The surface covered by the binder was mostly helical, with a few loop residues at its edges, and mixed hydrophobic side chains with polar and charged ones. It belonged to a MerR family transcriptional regulator from Actinomycetes, of which the sequence here may be a single domain. The binder was a nanobody. All structures and effects on binding came from computation, with nothing measured in the laboratory.

Target sequence: MNDRLYSVEQVAERLGLHVRTIRNYVRDGRLNAVRIGKQYRIAQSDLEAFTGRPMPDPPDAASGPRRGEVSSIVEVEGVDRETADRVSTLLTSVSASPRPDGPPLSVRTVFDAERSRMKVVILGGLADTARMLDCLEGVLAP

Starting nanobody: QVQLVESGGGLVQAGGSLRLSCAASGSGLRILLMGWYRQAPGKQRELVAAITSKGYTNYADSVKGRFTLSRDNAKNTVYLQMNSLKPEDTAVYYCNVISKRRYWGQGTQVTVSS

Here is the predicted structure of the unmutated complex.
């Protein structure tokens, strides 16, 4: 078995939840865990199944730079099809050069022509997210 | 409003090189992205390479390592250096500029003979 094992405390930190919440998930069978000694451990594969996304090991604070993960949703109103096309083109071009040492970068856009609305979802590292938002602001500026 | 002047196309033997140029001009021009698309007969127009005003680049997989896009911000000009050309690179190459709108050049023919 090649999965890394996490403590309940480590999972709580990664998900931004209280330890008690993670213990409840384990107790209720929502999150698979194995008991090793007196403590529960959660395999990385089970954690990824629970969250629906990759969960790589965090870097050791003593040996690596600090890293942030960002989930952002931008709703834009008053967007016509031409503007939505320009947004999508720009964000695709910026996202083609993600930082090599950061979390995976995912960008999705949804354009609702009937309501003239656009949703942009960005999941990635702090630096990647910042530059994506900067580019988005630039396209939307008058 | 925005005018695009393309140059550098032509006929070249396989393994050769060409350099395409596209200069954008117009009043109040705020360029967000410049790049190149291509269209071969019977195929859809596809991205070749693009560069944002902040220098972020995007290359089609089929041209990575062979083509290099560069930009002269002072002249609002992009250059596409195409090396190790193959017959499948034969297409009409269109300059594309994104500012307040998306603008297209007239296209320049690149023909790579075997």
């Amino acid at each position: 078995m090649n999965d890394r094992l996490y403590s309940v405390e480590q999972v709580a930190e990664r998900l931004g939840l209280h330890v008690r919440t993670i213990r409840n998930y384990v107790r209720d069978g929502r999150l698979n865990a194995v008991r090793i000694g007196k403590q529960y451990r959660i395999a990385q594969s089970d954690l990824e199944a629970f969250t629906g996304r990759p969960m790589p090991d965090p870097p050791d604070a003593a040996s690596g730079p600090r890293r942030g993960e960002v989930s952002s949703i931008v709703e834009v109103e008053g967007v016509d099809r031409e503007t939505a096309d320009r947004v999508s083109t720009l964000l695709t071009s910026v996202s083609a050069s993600p930082r090599p040492d950061g979390p995976p970068l995912s960008v999705r856009t949804v354009f609702d022509a009937e309501r003239s609305r656009m949703k942009v979802v960005i999941l990635g590292g702090l630096a990647d997210t910042a530059r994506m938002l900067d580019c988005l602001e630039g396209v939307l500026a008058p | 409003q925005v005018q695009l002047v393309e140059s550098g196309g032509g006929l070249v033997q396989a393994g050769g090189s060409l350099r395409l140029s596209c200069a954008a001009s117009g009043s109040g021009l705020r360029i967000l992205l410049m790049g190149w698309y291509r269209q071969a007969p019977g195929k859809q127009r596809e991205l070749v390479a693009a560069i944002t005003s902040k220098g972020y680049t995007n290359y089609a997989d089929s041209v990575k390592g062979r083509f290099t896009l560069s930009r002269d911000n002072a002249k609002n000009t992009v250059y596409l250096q195409m090396n190790s050309l193959k017959p499948e690179d034969t297409a009409v190459y269109y300059c594309n500029v994104i500012s307040k709108r998306r603008y297209w050049g007239q296209g320049t023919q690149v023909t790579v003979s075997s």

Numbering runs sequentially along each chain and follows no antibody scheme. At the start, all three binding loops reached the target: CDR1 lay against Leu90, Gly138 and Val139, CDR2 stretched from Leu90 to Ser97 and across to Arg131 and Asp134, and CDR3 met Glu82, Arg86, Thr89 and Leu90. Each mutant was built on, and compared with, the best design so far, called the template.

Thr52Val+Gly55Asp, in CDR2, was predicted to improve binding. Thr52 had rested on the target's Leu90, and valine, with a methyl in place of the hydroxyl, reached Val94 too. Gly55 had made no steady contact, whereas aspartate formed a salt bridge with the target's Arg131. Elsewhere, the binder's Arg30 gained salt bridges to Asp134 and Glu137, while its Lys54 and Arg101 lost theirs. Both swaps suited their surroundings, but neither could be credited alone. This mutant became the template.

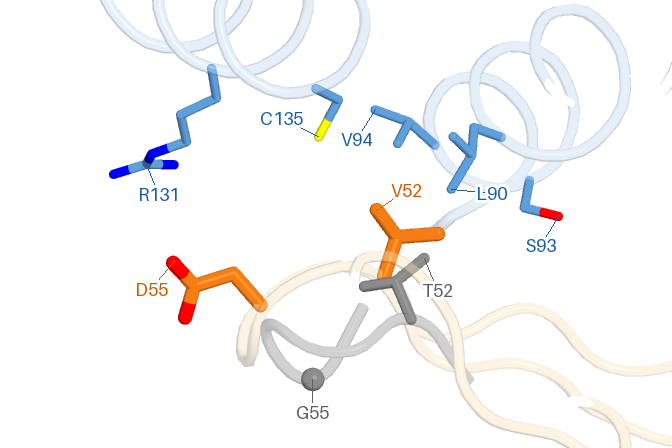
Thr52Val+Gly55Asp near the target's Leu90, Val94 and Arg131, with old side chains in gray, new ones in orange and target residues in blue. These views use one predicted model apiece and draw its polar contacts as dashes; the discussion ignores those that don't recur across predictions.

Lys54Gly left predicted affinity about the same. Neither residue held a steady contact from this CDR2 position, so the lysine appeared dispensable. The binder's Ser53 and Asp55 made new contacts with the target's Arg131, to no clear benefit, and the template stayed.

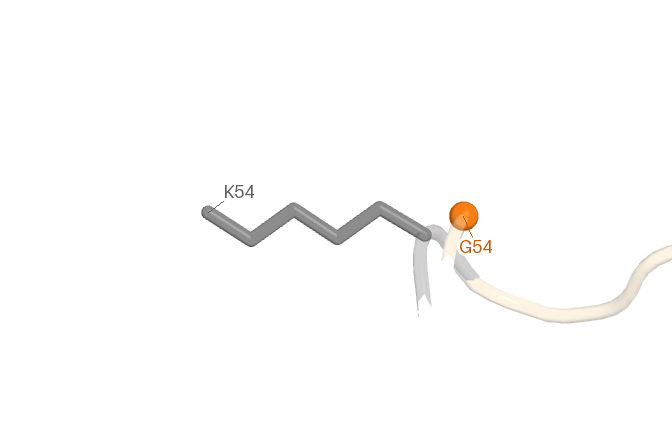
Lys54Gly, with no target residue close enough to be drawn.

With Leu33Tyr, in CDR1, predicted affinity increased. Leucine had touched only the target's Leu90, while tyrosine covered Thr89 as well, suggesting that a broad ring fitted this face of the helix better. The binder's Asn58 also gained a hydrogen bond to Ser93, and its Asp55 settled against Arg131. The swap joined the template.

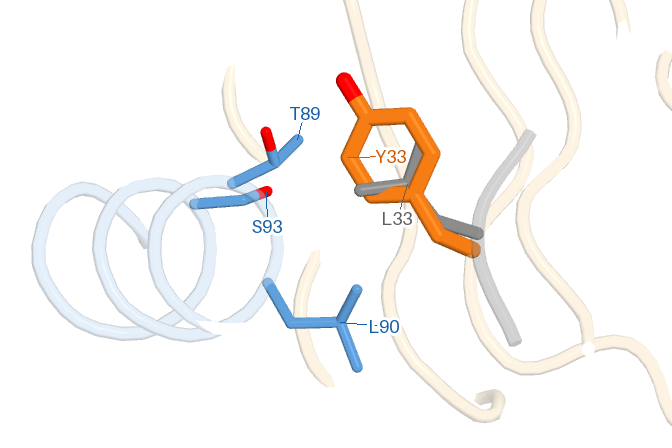
Leu33Tyr beside the target's Thr89, Leu90 and Ser93.

Asn58Asp+Ile98Tyr came out far behind in the prediction. In the template, Asn58 of CDR2 had hydrogen-bonded to the target's Ser93 and touched Ala96, while Ile98 of CDR3 nestled against Arg86, Thr89 and Leu90. The mutant could not be placed reliably on the target. Aspartate lacks the amide's hydrogen-bond donor and tyrosine needs more room than isoleucine, so either might have been responsible.

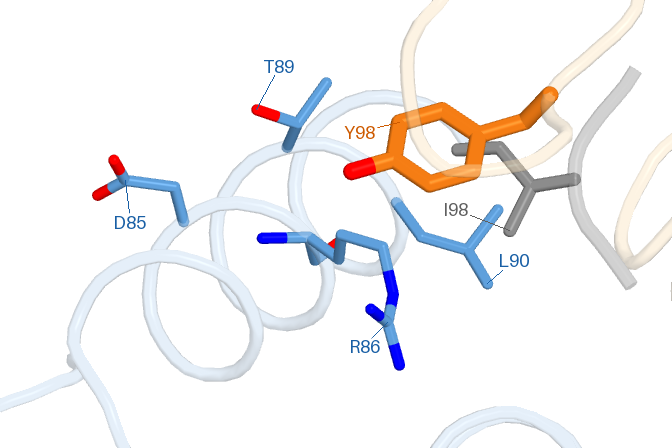
Ile98Tyr near the target's Asp85, Arg86, Thr89 and Leu90.

Lys54Gly, tried again on the template that now carried Tyr33, made no appreciable difference to predicted binding. As before, neither lysine nor glycine engaged the target steadily, and the swap was not kept.

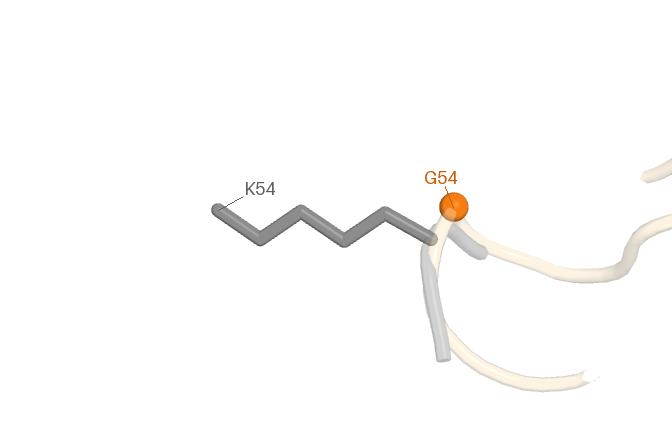
Lys54Gly, with no target residue near enough to appear.

Val52Phe+Lys100Asp was predicted to impair binding. Phenylalanine kept valine's contact with the target's Val94 but traded Leu90 for Cys135. Lys100, in CDR3, had hydrogen-bonded through its backbone to Arg86 and also to the backbone of Pro142; aspartate only grazed Arg86. The nanobody shifted, and its Arg30 lost the salt bridges to Asp134 and Glu137. The bulky ring, the reversed charge or both may have displaced it.

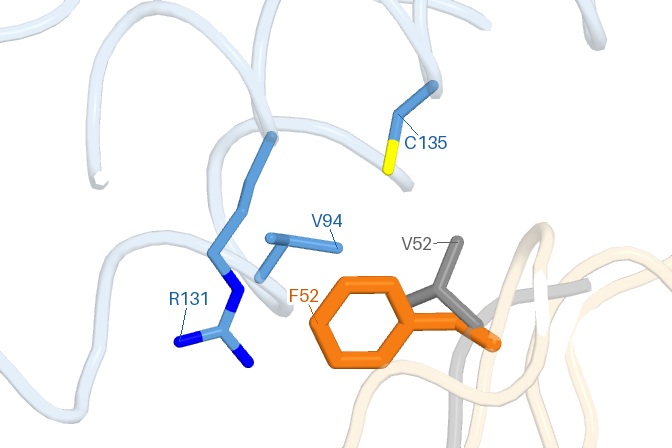
Val52Phe near the target's Val94, Arg131 and Cys135, with the old binder laid onto the new pose.

Predicted affinity decreased sharply with Tyr33Ser+Arg102Asn. Tyr33 had covered the target's Thr89 and Leu90, and Arg102, in CDR3, had lain along Arg86 and Thr89, hydrogen-bonding to the latter. No dependable binding pose emerged for the mutant. Both replacements were much shorter and plausibly fell short of the helix.

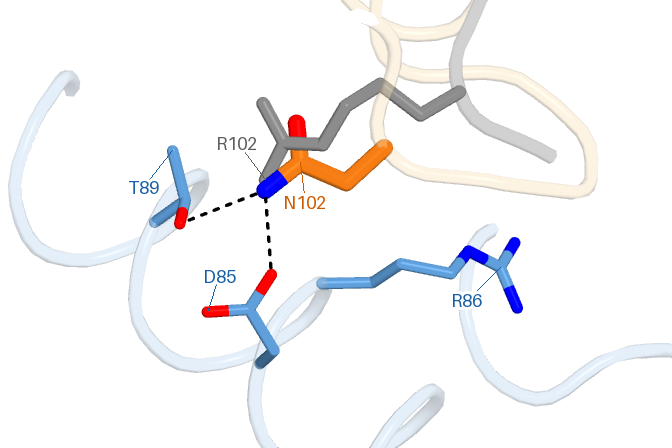
Arg102Asn near the target's Asp85, Arg86 and Thr89.

Asn58Tyr+Arg102His also came out far behind in the prediction. It put rings in place of the side chains that had hydrogen-bonded to the target's Ser93 and Thr89. Tyrosine is bulkier than asparagine, and histidine has less reach than arginine and is mostly uncharged. With the mutant's position on the target uncertain, the cause could not be narrowed down.

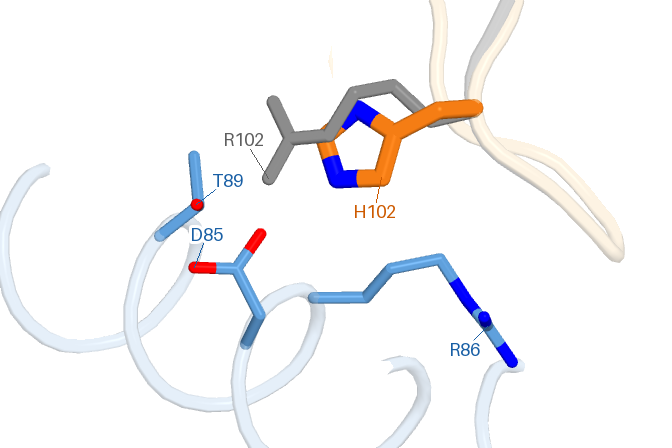
Arg102His near the target's Asp85, Arg86 and Thr89, with the mutant laid onto the template's pose.

For Tyr33Arg, predicted affinity decreased. Arginine still touched the target's Thr89 and added a hydrogen bond to Ser93, but gave up tyrosine's contact with Leu90. The binder's Ile98 lost Leu90 too, and its Asn58 no longer hydrogen-bonded to Ser93. A new polar contact apparently could not repay the lost hydrophobic cover.

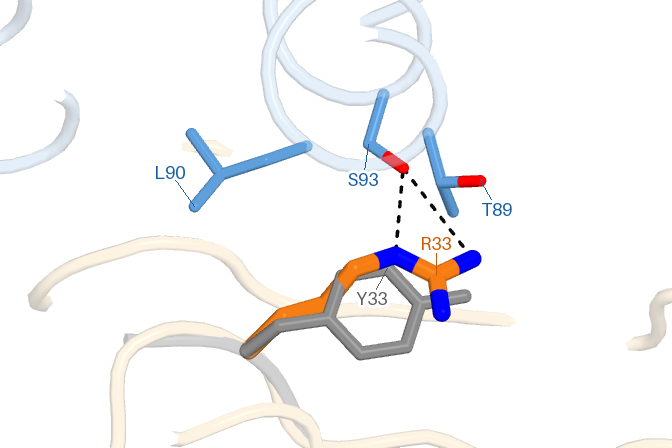
Tyr33Arg beside the target's Thr89, Leu90 and Ser93.

Tyr33Phe+Arg102Gln was predicted to impair binding severely, and no trustworthy pose was found. Phenylalanine retained the ring that had covered the target's Thr89 and Leu90, dropping only the hydroxyl, while glutamine shortened and neutralized the side chain against Arg86 and Thr89. Every mutant lacking Arg102 had now fared very poorly in the prediction, which pointed to that arginine, although it was never swapped alone.

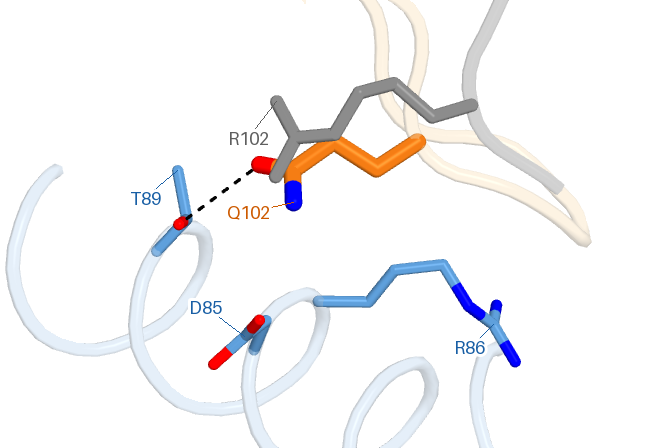
Arg102Gln near the target's Asp85, Arg86 and Thr89.

Tyr56Trp, in CDR2, came out level in the prediction. Tyrosine had packed against the target's Val94, Arg131 and Met132 and hydrogen-bonded to Asp128. Tryptophan kept that packing and extended it to Ser97 and Asp128, but lost the hydrogen bond. The site seemed to accept either aromatic, with gains and losses roughly cancelling, and Tyr56 stayed.

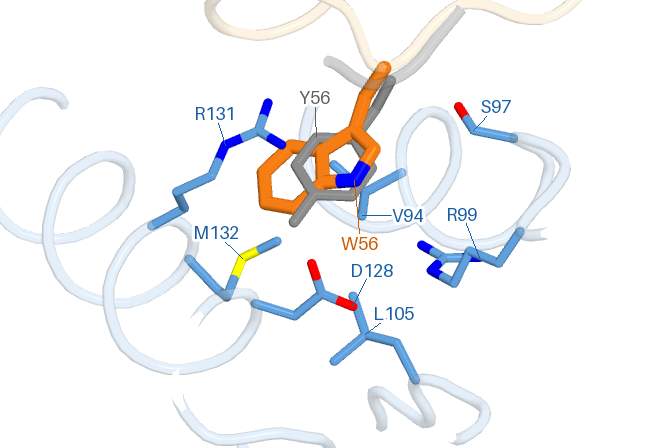
Tyr56Trp among target residues including Val94, Ser97, Asp128, Arg131 and Met132.

Predicted affinity was essentially unchanged by Thr57Lys. This CDR2 residue hydrogen-bonded to the target's Ser97 through its own backbone, and lysine did the same. A main-chain contact can survive a very different side chain, which probably explained the tolerance. The template kept threonine.

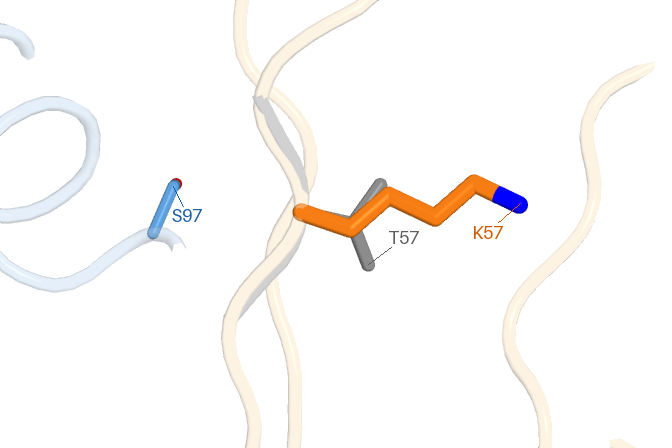
Thr57Lys next to the target's Ser97.

Ile98Phe+Ser99Met, in CDR3, brought a large decrease in predicted affinity. Phenylalanine held on to the target's Thr89 and Leu90 but lost isoleucine's contact with Arg86, and neither serine nor methionine at position 99 touched the target steadily. The nanobody moved: its Tyr33 and Val52 came off Leu90, while its Tyr56 and Asn58 gained contacts in the loop beyond the helix. As with Ile98Tyr, an oversized ring was a likely cause, though a second swap again clouded the reading.

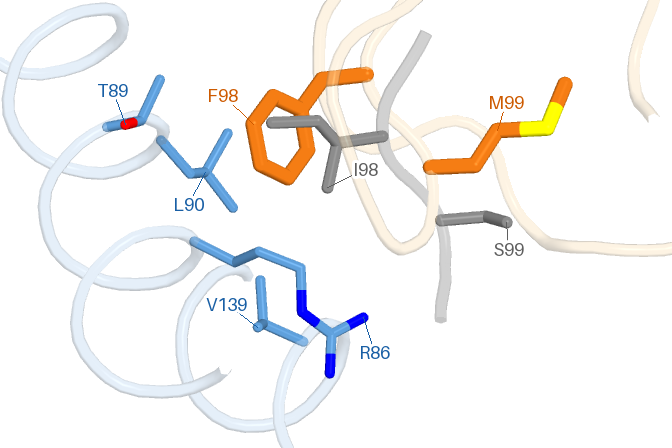
Ile98Phe+Ser99Met near the target's Arg86, Thr89, Leu90 and Val139.

Asn58Trp came out behind in the prediction. Tryptophan retained the contact with the target's Ala96 but lost both the packing and the hydrogen bond that asparagine had made with Ser93. This single swap suggested that a small neutral amide suited the spot, in keeping with the paired mutants carrying aspartate or tyrosine there.

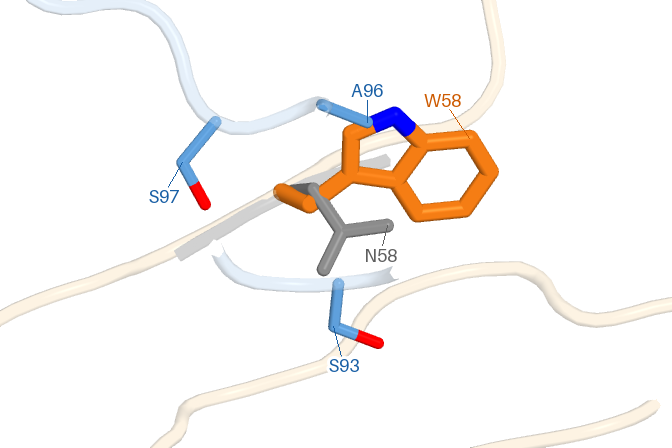
Asn58Trp beside the target's Ser93, Ala96 and Ser97.

Asp55Glu had little effect on predicted binding. The longer acid still leaned on the target's Arg131 but no longer formed the salt bridge. That particular bridge therefore seemed not to be essential, although the template kept aspartate.

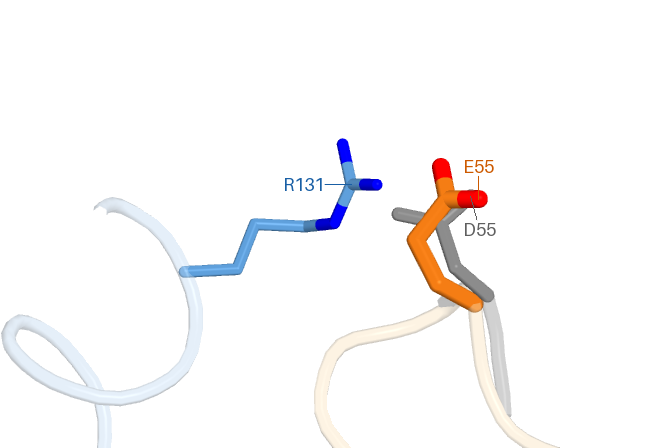
Asp55Glu next to the target's Arg131.

Leu32Met+Lys100Ile was predicted to impair binding greatly. Leu32, in CDR1, had sat against the target's Gly138 and Val139, and Lys100 had linked Arg86 and Pro142. The mutant had no convincing placement. Methionine is a modest change from leucine, whereas isoleucine has no side-chain donor for the backbone of Pro142. That made the lysine the likelier loss, as with Lys100Asp, without proving it.

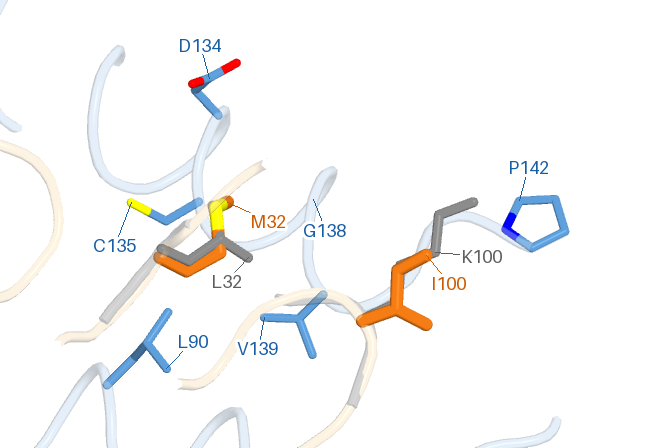
Leu32Met+Lys100Ile near target residues including Gly138, Val139 and Pro142, with the mutant laid onto the template's pose.

Val52Gly came out far behind in the prediction, leaving no well-defined complex. Valine had spanned the target's Leu90 and Val94, and glycine has no side chain to do so. Since nothing else was swapped, the result belonged to this position. A gap against the hydrophobic patch, perhaps with a looser CDR2, was the probable reason.

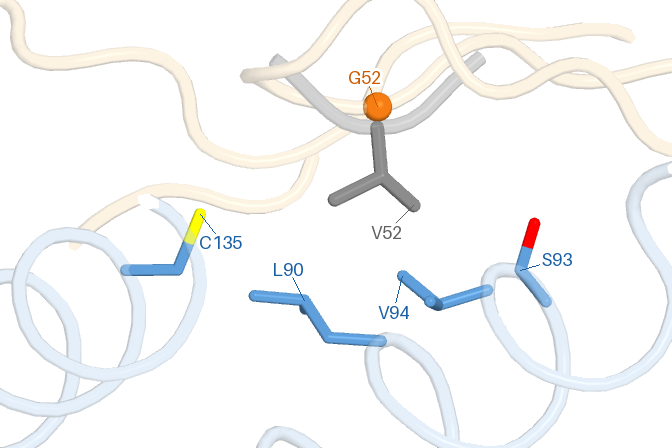
Val52Gly near the target's Leu90, Ser93, Val94 and Cys135, with the mutant laid onto the template's pose.

With Arg30Tyr+Tyr56Ser, predicted affinity decreased steeply. Arg30, in CDR1, had formed salt bridges with the target's Asp134 and Glu137, which neutral tyrosine cannot do. Serine removed the ring that had covered Val94, Arg131 and Met132. The mutant yielded no reliable pose, and either loss could have accounted for that.

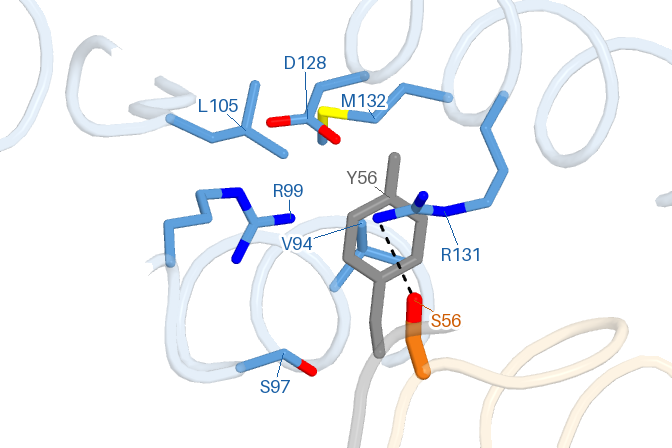
Tyr56Ser among target residues including Val94, Asp128, Arg131 and Met132.

The best design overall carried Leu33Tyr+Thr52Val+Gly55Asp. It came out far ahead of the starting nanobody in the prediction, with a modelled interface of moderate confidence.

Final nanobody: QVQLVESGGGLVQAGGSLRLSCAASGSGLRILYMGWYRQAPGKQRELVAAIVSKDYTNYADSVKGRFTLSRDNAKNTVYLQMNSLKPEDTAVYYCNVISKRRYWGQGTQVTVSS

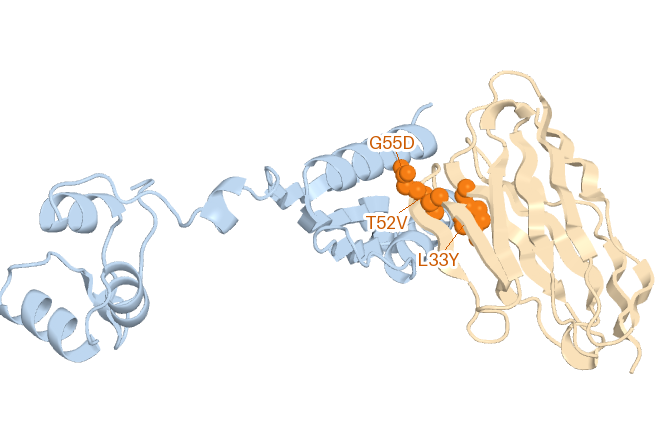
The whole final complex, with the target in pale blue, the binder in pale orange and the side chains that differ from the start as orange spheres.

The predictions favored a binder that covered the target's Thr89, Leu90 and Val94 with side chains of fitting size: tyrosine at binder position 33, valine at 52 and isoleucine at 98. They also favored an aromatic at 56, either tyrosine or tryptophan, over the target's Val94, Arg131 and Met132, and asparagine at 58 facing Ser93.

Around this center, the preferred design placed Arg30 against the target's Asp134 and Glu137, Leu32 against Gly138 and Val139, Lys100 between Arg86 and Pro142, and Arg102 on Arg86 and Thr89, although these four binder residues were only ever swapped in pairs with another. Either acid served at binder position 55, opposite Arg131, and positions 54 and 57 tolerated the swaps tried.

The clearest things to avoid, by these predictions, were glycine at binder position 52, arginine at 33 and tryptophan at 58. Paired swaps also warned against rings at 52 or 98, serine at 33 or 56, and removing the positive side chains at 30, 100 and 102.